A lysine on one of the target's strands sat where both chains of an antibody could reach it, offering a backbone to hydrogen-bond with, a greasy stalk to lean on and a charged tip. The target was the Hypervirulence associated protein TUDOR domain-containing protein, or possibly one domain of it, and the binder was an antibody Fv. All structures and binding effects here are computed estimates that experiments would need to confirm.

The target sequence: MSQQSQPELQEGEKVAWKFGAGKAVGHVDHKLTEPTKVGSRTYKASEENPKYLVQSDKSGGKAAHNPDKLEKLED

The starting VH and VL: VH: QVQLQESGPGLVKPSETLSLTCTVSGGSGGIVLYTWIRQPPGKGLEWIGYINPFGKTYYNPSLKSRVTISVDTSKSQFSLKLSSVTAADTAVYYCATQGGRDPTGYIGIDVWGHGTTVTVSS VL: DIQMTQSPSSVSASVGDRVTITCRASQGIYWFLAWYQQKPGKAPKLLIYAADNLQSGVPSRFSGSGSGTDFTLTISSLQPEDFATYYCQQDFDTLDTFGQGTKVEIK

Computed backbone of the complex, before any changes:
Amino acid sequence: MSQQSQPELQEGEKVAWKFGAGKAVGHVDHKLTEPTKVGSRTYKASEENPKYLVQSDKSGGKAAHNPDKLEKLED
Amino acid sequence: QVQLQESGPGLVKPSETLSLTCTVSGGSGGIVLYTWIRQPPGKGLEWIGYINPFGKTYYNPSLKSRVTISVDTSKSQFSLKLSSVTAADTAVYYCATQGGRDPTGYIGIDVWGHGTTVTVSS
Amino acid sequence: DIQMTQSPSSVSASVGDRVTITCRASQGIYWFLAWYQQKPGKAPKLLIYAADNLQSGVPSRFSGSGSGTDFTLTISSLQPEDFATYYCQQDFDTLDTFGQGTKVEIK
């Protein structure tokens, strides 16, 4: 069932986030719309509650976040 | 409890290459960046650069042409080479790490080595 | 290239005083700002990360605030052991920069 969505983050878009005791700047790898394993963790994403796979520009590490945890950066 | 120790020559001749090694002990889980910083006598801190566990480096633009940072995970070591040194490169050199429990994030420079003085002199 | 400017260069204060140190970035760095304390002959120690998060083991009299370009480190009641030089550092994006430092002297 299709729903009105917020403006979506695009692949390659520059974002910032806080997670636990850390912070990062990186870019969107792609949108996740189904349960997805990243490293040792499984992220529960769905079409109704998507997550975004992001890669940190400094560390090179990947994680998934809800869109409300990601701040789109200017530029 | 990560611990860091710098090693290398304390005296380097002008025009030669400064070479330092940092040995990481006490486990390396959660380290996301391996970092070098220096401090000339009586002056402030200067960020040199870092390397991540995948080998990607970023350097201070003012030093970039002379700096190489590398990591050898099999030896739990990372290193700094600074070529063509002058007296202006005399400083205390710190190795450091930045970590977090998340593979993407860092909290700042939370673990520092003891520092090693390098003097550039004839 | 992001420049970080600290002020004042030094401050002289009495035990119990509230001390504030400011740090200004030449462009917006969101919350990507850390504070360090360095005592003579020692490596720096992380105090605050992400502008306002207190590092474990740091006394609660230290606090950070600000976002964007203007940041403040506050020591709510200065203690004799707080004599040190304080540095801010931006760690936004991929290139990092330290401020020039602020020396805090206890009268």
């Amino acid at each position: 069932m299709s729903q009105q969505s917020q403006p979506e983050l695009q692949e390659g878009e520059k974002v910032a986030w806080k997670f636990g005791a850390g912070k990062a700047v990186g870019h969107v790898d792609h949108k996740l719309t189904e349960p997805t394993k990243v490293g040792s963790r499984t992220y529960k994403a769905s079409e109704e509650n998507p997550k975004y796979l992001v890669q940190s520009d400094k560390s090179g590490g990947k994680a998934a976040h809800n869109p409300d945890k990601l701040e789109k950066l200017e530029d | 409890q990560v611990q860091l120790q710098e090693s290398g020559p304390g005296l380097v001749k002008p025009s030669e290459t400064l070479s330092l090694t940092c040995t990481v002990s006490g486990g390396s889980g959660g380290i996301v960046l391996y970092t070098w910083i220096r401090q000339p006598p009586g002056k402030g801190l200067e960020w040199i650069g870092y390397i991540n566990p995948f080998g990607k480096t970023y350097y201070n633009p003012s030093l970039k042409s002379r700096v190489t940072i590398s990591v050898d995970t099999s030896k739990s070591q990372f290193s700094l080479k600074l070529s063509s040194v002058t007296a202006a490169d005399t400083a205390v050199y710190y190795c450091a790490t930045q970590g977090g429990r998340d593979p993407t994030g860092y909290i700042g420079i939370d673990v520092w080595g003891h520092g090693t003085t390098v003097t550039v002199s004839s | 290239d992001i420049q970080m400017t600290q002020s004042p260069s030094s401050v002289s204060a009495s035990v119990g005083d509230r001390v504030t140190i400011t740090c200004r970035a030449s462009q917006g760095i969101y919350w990507f700002l850390a504070w360090y304390q360095q005592k003579p002959g020692k490596a720096p120690k992380l105090l605050i990360y992400a502008a306002d998060n207190l590092q474990s083991g740091v006394p609660s009299r230290f606090s950070g605030s600000g976002s964007g370009t203007d940041f403040t480190l506050t020591i709510s009641s200065l203690q004799p052991e707080d004599f040190a030089t304080y540095y801010c550092q931006q760690d936004f994006d991929t290139l990092d920069t330290f401020g020039q430092g602020t020396k805090v002297e206890i009268k």

Numbering runs sequentially along each chain. Binder residues carry a VH or VL label, and unlabelled residues belong to the target. That lysine, Lys23, initially met VH Tyr106, VL Phe32 and VL Asp91. Across the site, Lys58 lay on a loop, touching VH Leu33, Tyr50 and Tyr106 and forming a salt bridge with VL Asp96.

The first mutant changed VL Asp93 to Ser and VL Asp96 to Gly, both in CDR-L3. In terms of predicted binding, it was inferior to the starting design. The serine gave up a salt bridge with Lys14, escaped the like charge of Asp57 and hydrogen-bonded to Lys58 through backbone. The glycine kept nothing of the salt bridge to Lys58. Losing both charge pairs plausibly outweighed the relief, and the edits were dropped.

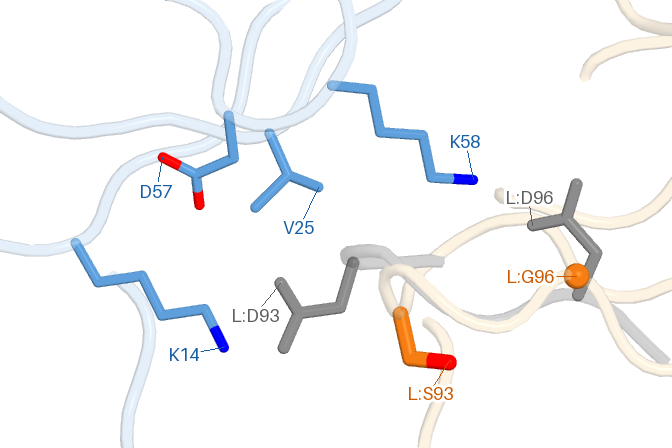
VL Asp93 to Ser and VL Asp96 to Gly near Lys14, Asp57 and Lys58, with old side chains gray, new ones orange and target residues blue. Here and below, any dashes link polar atoms that lie close in one sampled model; the text goes by what most predictions agree on, which may be fewer bonds.

Next came VH Val32 to Leu in CDR-H1 and VH Gly105 to Ala in CDR-H3. This variant probably bound better, according to the prediction. The leucine only grazed Ser59, as the valine had. Where glycine had brushed Lys23 and Ala24, alanine rested against Gly22 and Lys23, and VL Ala50 also reached Lys23. A methyl group can fill a shallow gap and restrain a loop, though neither edit was tested alone. Both were kept, making this the best design so far.

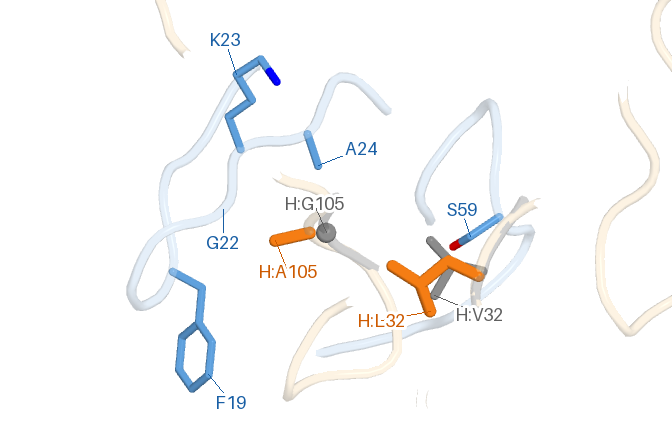
VH Gly105 to Ala and VH Val32 to Leu, shown with Gly22, Lys23, Ala24 and Ser59.

With VH Pro53 to Trp and VH Phe54 to Thr in CDR-H2, the binder was predicted to underperform the best design so far. Tryptophan settled against Ser59 and hydrogen-bonded to its backbone, where proline had hardly touched. Threonine, however, lost the phenylalanine's contact with Gly60. That loss, or the loss of proline's rigidity, may have outweighed the new bond.

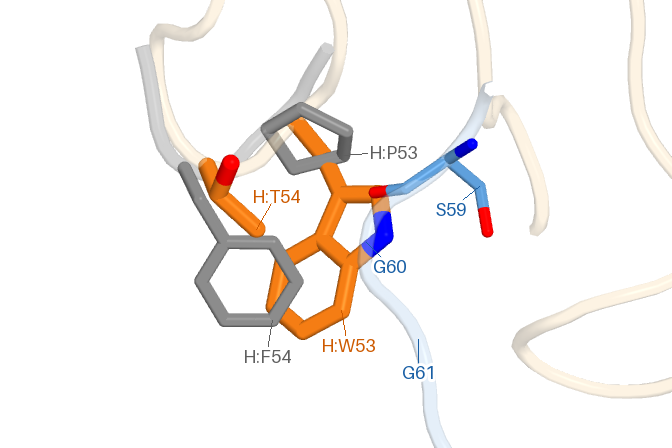
VH Phe54 to Thr and VH Pro53 to Trp beside Ser59, Gly60 and Gly61.

The mutant combining VH Leu32 to Arg with VL Phe32 to Met behaved, in the model, as a severely compromised binder. It gave no reliable pose, so its new contacts could not be read. The leucine had been peripheral, while the CDR-L1 phenylalanine had covered Ala16, Lys23, Ala24 and Val25. Removing that broad ring was a plausible cause, as was adding positive charge near a lysine-rich site.

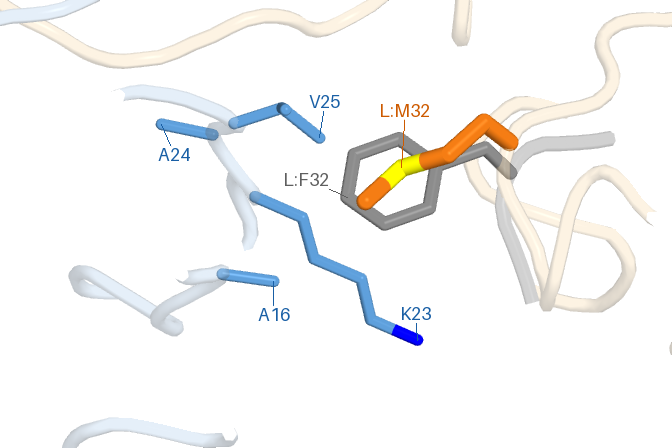
VL Phe32 to Met with Ala16, Lys23, Ala24 and Val25.

Given VL Trp31 to Tyr and VL Phe92 to Tyr, predicted binding rose. In CDR-L1, the smaller ring stayed on Lys18 but traded Ala16 and Glu71 for Lys23. In CDR-L3, the new tyrosine preserved the packing on Val25 and Leu73 and added a hydrogen bond to Lys14. Tyrosine suits such borders between greasy and charged surface. The pair was carried forward in the new best design so far.

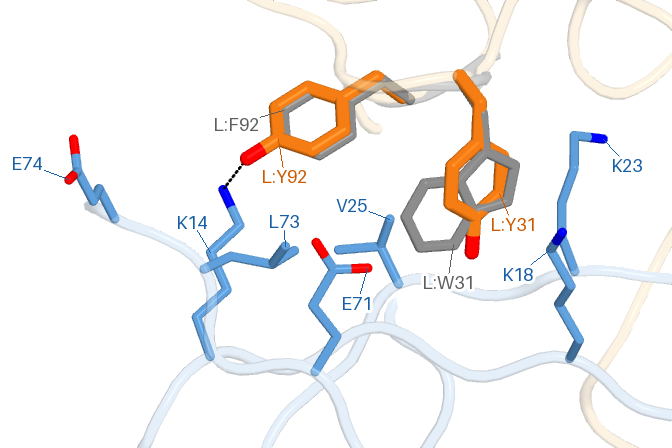
VL Trp31 to Tyr and VL Phe92 to Tyr among Lys14, Lys18, Lys23, Val25, Glu71 and Leu73.

VH Phe54 to Ile and VL Thr94 to Val left the binder on par with the best design so far in computed binding. Isoleucine only skimmed Ser59 and Gly60, while valine, in CDR-L3, kept the contact with Asp57 and added Lys58. VH Tyr106 slipped off Lys23's side chain. Small gains and losses may have cancelled, and neither edit was retained.

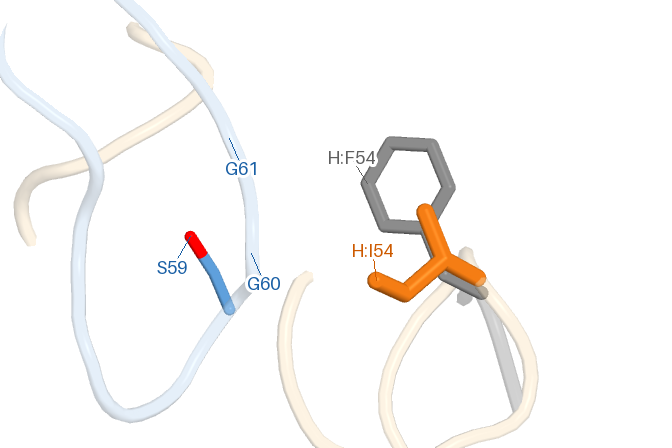
VH Phe54 to Ile next to Ser59, Gly60 and Gly61.

Another mutant paired VH Gly99 to Ser with VL Thr94 to Val and was predicted to bind about equally well. Neither glycine nor serine at that CDR-H3 position held a lasting target contact, and valine lay against Asp57 as threonine had. VH Tyr106 exchanged its packing on Lys23 for a hydrogen bond to Lys58. The threonine hydroxyl seemed dispensable, but nothing was carried forward.

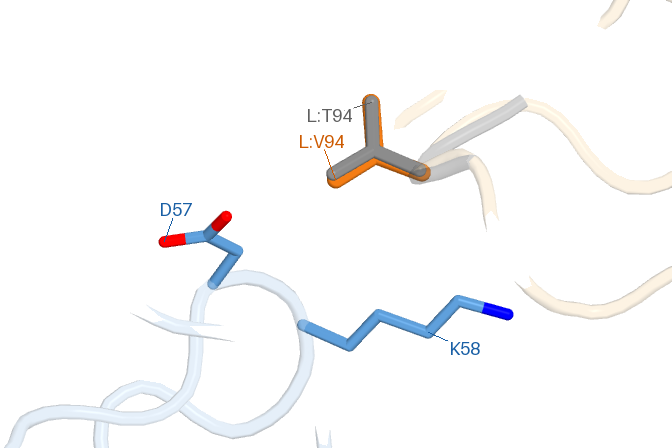
VL Thr94 to Val beside Asp57 and Lys58.

With VH Tyr106 to Met and VH Gly108 to Trp in CDR-H3, modelled binding fell far short of the best design so far. Methionine kept the backbone-to-backbone bond with Lys23 but packed on Ala24 instead of Lys23 and Lys58. The tryptophan scarcely reached Lys23 despite its bulk. VH Thr104 also left Ser56, and VH Ile107 lost its backbone bond to Lys23, suggesting a disturbed loop despite some new packing elsewhere.

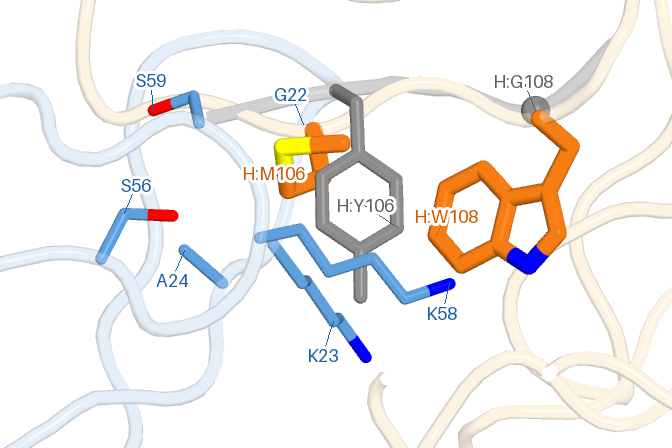
VH Tyr106 to Met and VH Gly108 to Trp with Gly22, Lys23, Ala24, Ser56 and Lys58.

The variant carrying VH Arg101 to Glu and VL Asp93 to Ser came out as an equivalent binder in the prediction, and was set aside. The CDR-H3 glutamate stayed on Phe19, added Gly20 and hydrogen-bonded to the backbone of Ala21. The serine preserved the backbone bond to Lys58 that the aspartate was making by then. Serine's apparent harmlessness here hinted that VL Asp96 had been the costlier loss earlier, although the partner edits and backgrounds differed.

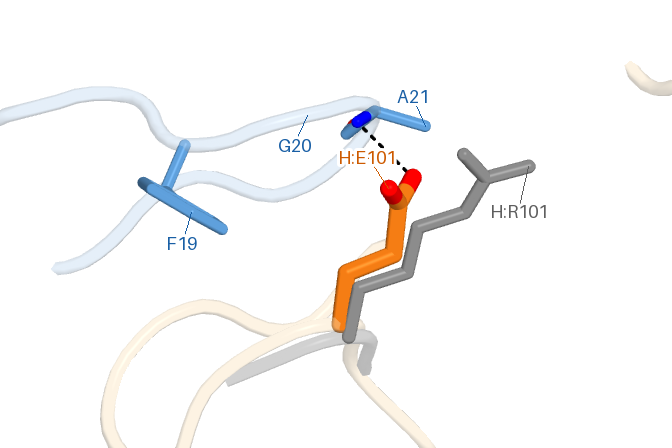
VH Arg101 to Glu alongside Phe19, Gly20 and Ala21.

After VL Tyr31 to Ala and VL Tyr92 to Leu, predicted binding dropped steeply. Alanine lost Lys18 and hardly reached Lys23. Leucine lost Leu73 and the hydrogen bond to Lys14, and merely brushed Val25. VH Tyr106 and Ile107 also loosened their hold on Lys23. VL Asp93 regained its salt bridge with Lys14, again close to Asp57, but that seemed a poor substitute for the rings.

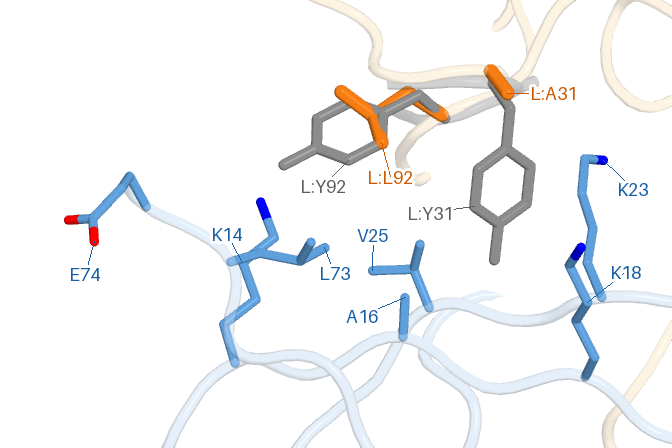
VL Tyr31 to Ala and VL Tyr92 to Leu with Lys14, Lys18, Lys23, Val25 and Leu73.

VH Tyr106 to Trp and VH Ile107 to Leu made the binder far inferior to the best design so far, as modelled. Tryptophan kept Lys58 and the backbone pairing with Lys23, but lost a further bond to that lysine and shifted its packing from Lys23 to Ala24. Leucine reproduced the isoleucine's contacts with Ala21 and Lys23. These modest changes did not explain so large a drop.

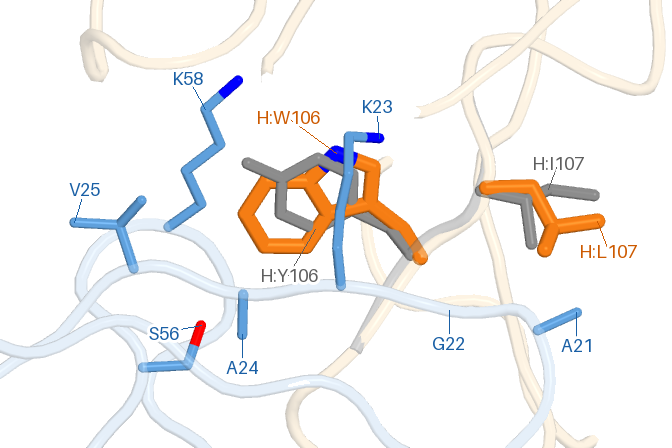
VH Tyr106 to Trp and VH Ile107 to Leu near Ala21, Lys23, Ala24 and Lys58.

The mutant with VH Tyr106 to Asp and VL Thr94 to Trp was expected to bind much worse. Aspartate kept the backbone bonds and formed a salt bridge with Lys23, but packed on neither lysine, and VH Ile107 lost its bond to Lys23. The tryptophan touched only Asp57, like the threonine. A charge pair may have been poor compensation for nonpolar cover, though the added VL bulk could also have hurt.

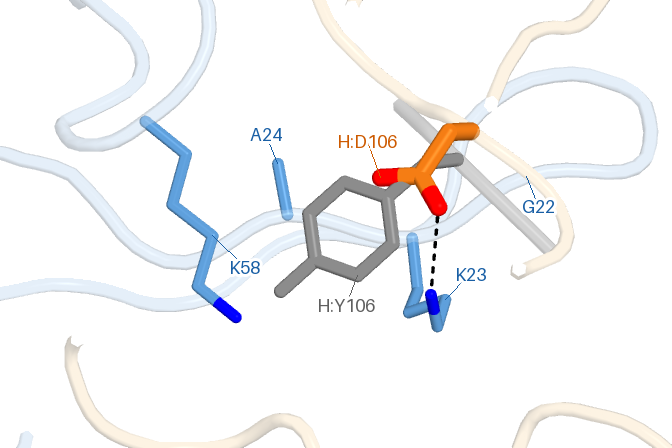
VH Tyr106 to Asp with Gly22, Lys23, Ala24 and Lys58.

With VH Arg101 to Glu and VH Ile107 to Arg in place, the binder was predicted to outperform the best design so far, and it took over that role. Glutamate added Gly20 to the Phe19 contact, while arginine stayed on Ala21 but lost the backbone bond to Lys23. Between them, VH Thr104 gained Ala63, VH Ala105 gained Phe19 and VH Tyr106 gained Ala24, although VL Ala50 left Lys23. The loop appeared to sit more snugly. Since the glutamate had brought no gain with a different partner, the arginine or the combination may have mattered.

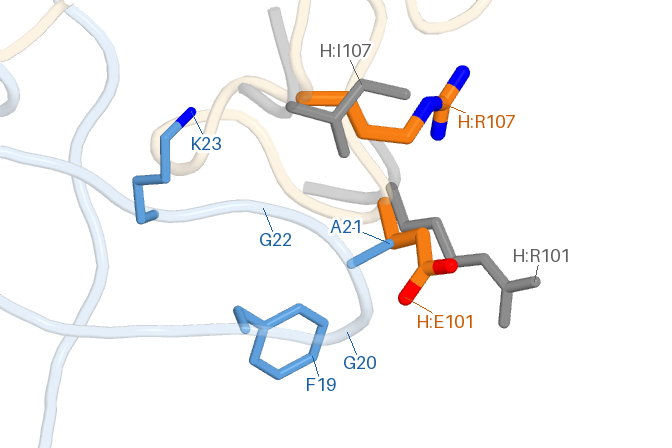
VH Ile107 to Arg and VH Arg101 to Glu along Phe19, Gly20, Ala21, Gly22 and Lys23.

A mutant bearing VH Tyr106 to Ile and VL Thr94 to Leu behaved as an equivalent binder in the model, and was not kept. Isoleucine gave up packing on Lys23 and Ala24 but retained Lys58 and the backbone bonds to Lys23. Leucine added Lys58 to the Asp57 contact, while VH Arg107 and VL Ala50 both reached Lys23. An aromatic ring at VH 106 thus seemed optional, at least with these neighbours compensating.

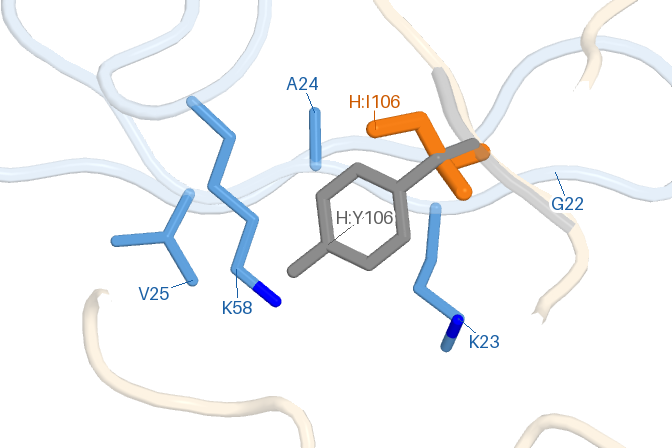
VH Tyr106 to Ile with Lys23, Ala24, Val25 and Lys58.

Given VH Tyr58 to Val and VH Thr104 to Pro, computed binding fell sharply. In CDR-H2, valine lost the tyrosine's hydrogen bond to the Asp57 backbone. In CDR-H3, proline kept Gly61, Lys62 and a backbone bond to Trp17, but lost the bond to Ser56 and the packing on Trp17, Ser56 and Ala63. VH Pro103 gained other packing but let go of Ser59. Proline has neither a hydroxyl nor a backbone NH, so it probably suited this polar niche poorly, though the valine may share the blame.

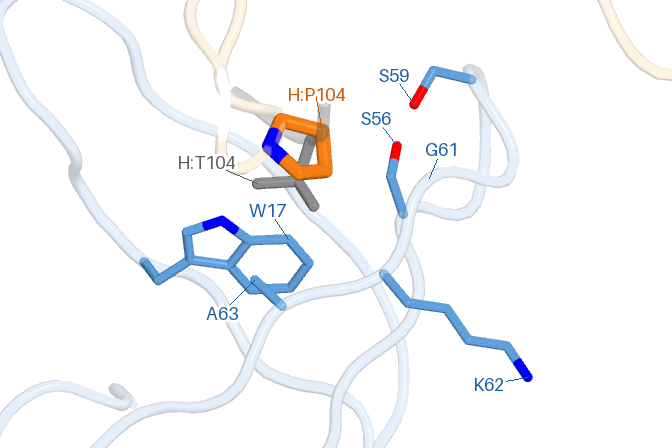
VH Thr104 to Pro surrounded by Trp17, Ser56, Ser59, Gly61, Lys62 and Ala63.

In predicted binding, VH Tyr106 to Phe with VL Phe32 to Asp was far inferior to the best design so far. No trustworthy pose emerged, so any explanation was tentative. The VH edit removed only a hydroxyl, whereas the VL edit replaced the ring covering Ala16, Lys23, Ala24 and Val25 with a small charged group, making it the likelier cause.

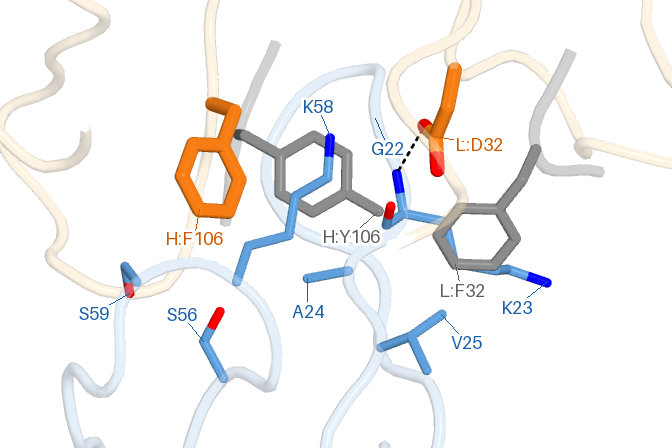
VH Tyr106 to Phe and VL Phe32 to Asp with Lys23, Ala24, Val25 and Lys58.

The mutant with VH Phe54 to His and VL Tyr92 to Asp was also modelled to bind much worse. Histidine preserved the contact with Gly60. Aspartate, however, barely reached Lys14 and Val25, losing the hydrogen bond and the packing on Val25 and Leu73. VH Tyr106 and VL Asp93 also lost backbone bonds. The short acid apparently could not span what tyrosine had.

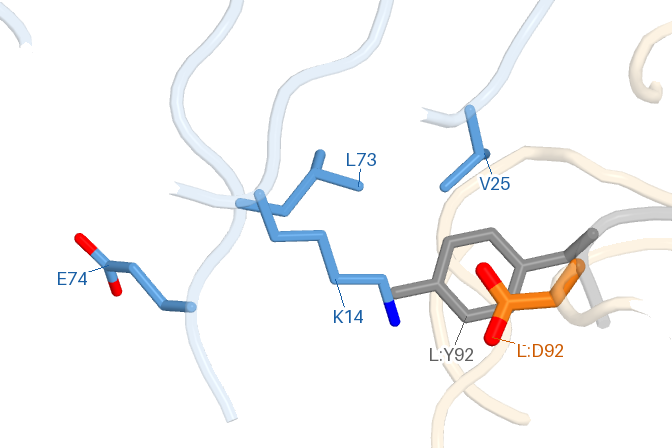
VL Tyr92 to Asp near Lys14, Val25, Leu73 and Glu74.

The best design overall therefore carried VH Val32 to Leu, Arg101 to Glu, Gly105 to Ala and Ile107 to Arg, with VL Trp31 to Tyr and Phe92 to Tyr. It had a confidently modelled interface and was predicted to bind far better than the start.

Its sequence: VH: QVQLQESGPGLVKPSETLSLTCTVSGGSGGILLYTWIRQPPGKGLEWIGYINPFGKTYYNPSLKSRVTISVDTSKSQFSLKLSSVTAADTAVYYCATQGGEDPTAYRGIDVWGHGTTVTVSS VL: DIQMTQSPSSVSASVGDRVTITCRASQGIYYFLAWYQQKPGKAPKLLIYAADNLQSGVPSRFSGSGSGTDFTLTISSLQPEDFATYYCQQDYDTLDTFGQGTKVEIK

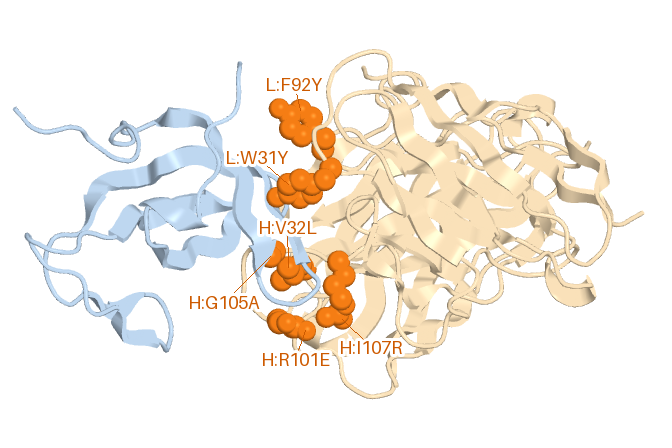
The whole final complex, with the target pale blue, the binder pale orange and side chains that differ from the start as orange spheres.

Because the edits came in pairs, the lessons for single positions remained inferences. On VL, the predictions favored aromatic cover: phenylalanine at 32 over Ala16, Lys23, Ala24 and Val25, tyrosine at 31 against Lys18 and Lys23, and tyrosine at 92 spanning Val25, Leu73 and Lys14. The best design also kept VL Asp91 and Asp96 paired with Lys23 and Lys58.

On VH, they favored a close-fitting CDR-H3, with threonine at 104 bonding to Trp17 and Ser56, alanine at 105, and glutamate at 101 together with arginine at 107. At VH 106, tyrosine or isoleucine served, each holding Lys23 through backbone while packing on Lys58. VH 54 and VL 93 and 94 tolerated some changes.

The predictions argued against stripping the VL rings, removing both VL Asp93 and Asp96, or putting proline at VH 104 or tryptophan at VH 106 or 108. Although lysines ringed the site, every mutant that swapped a contacting aromatic for aspartate fared far worse in the model.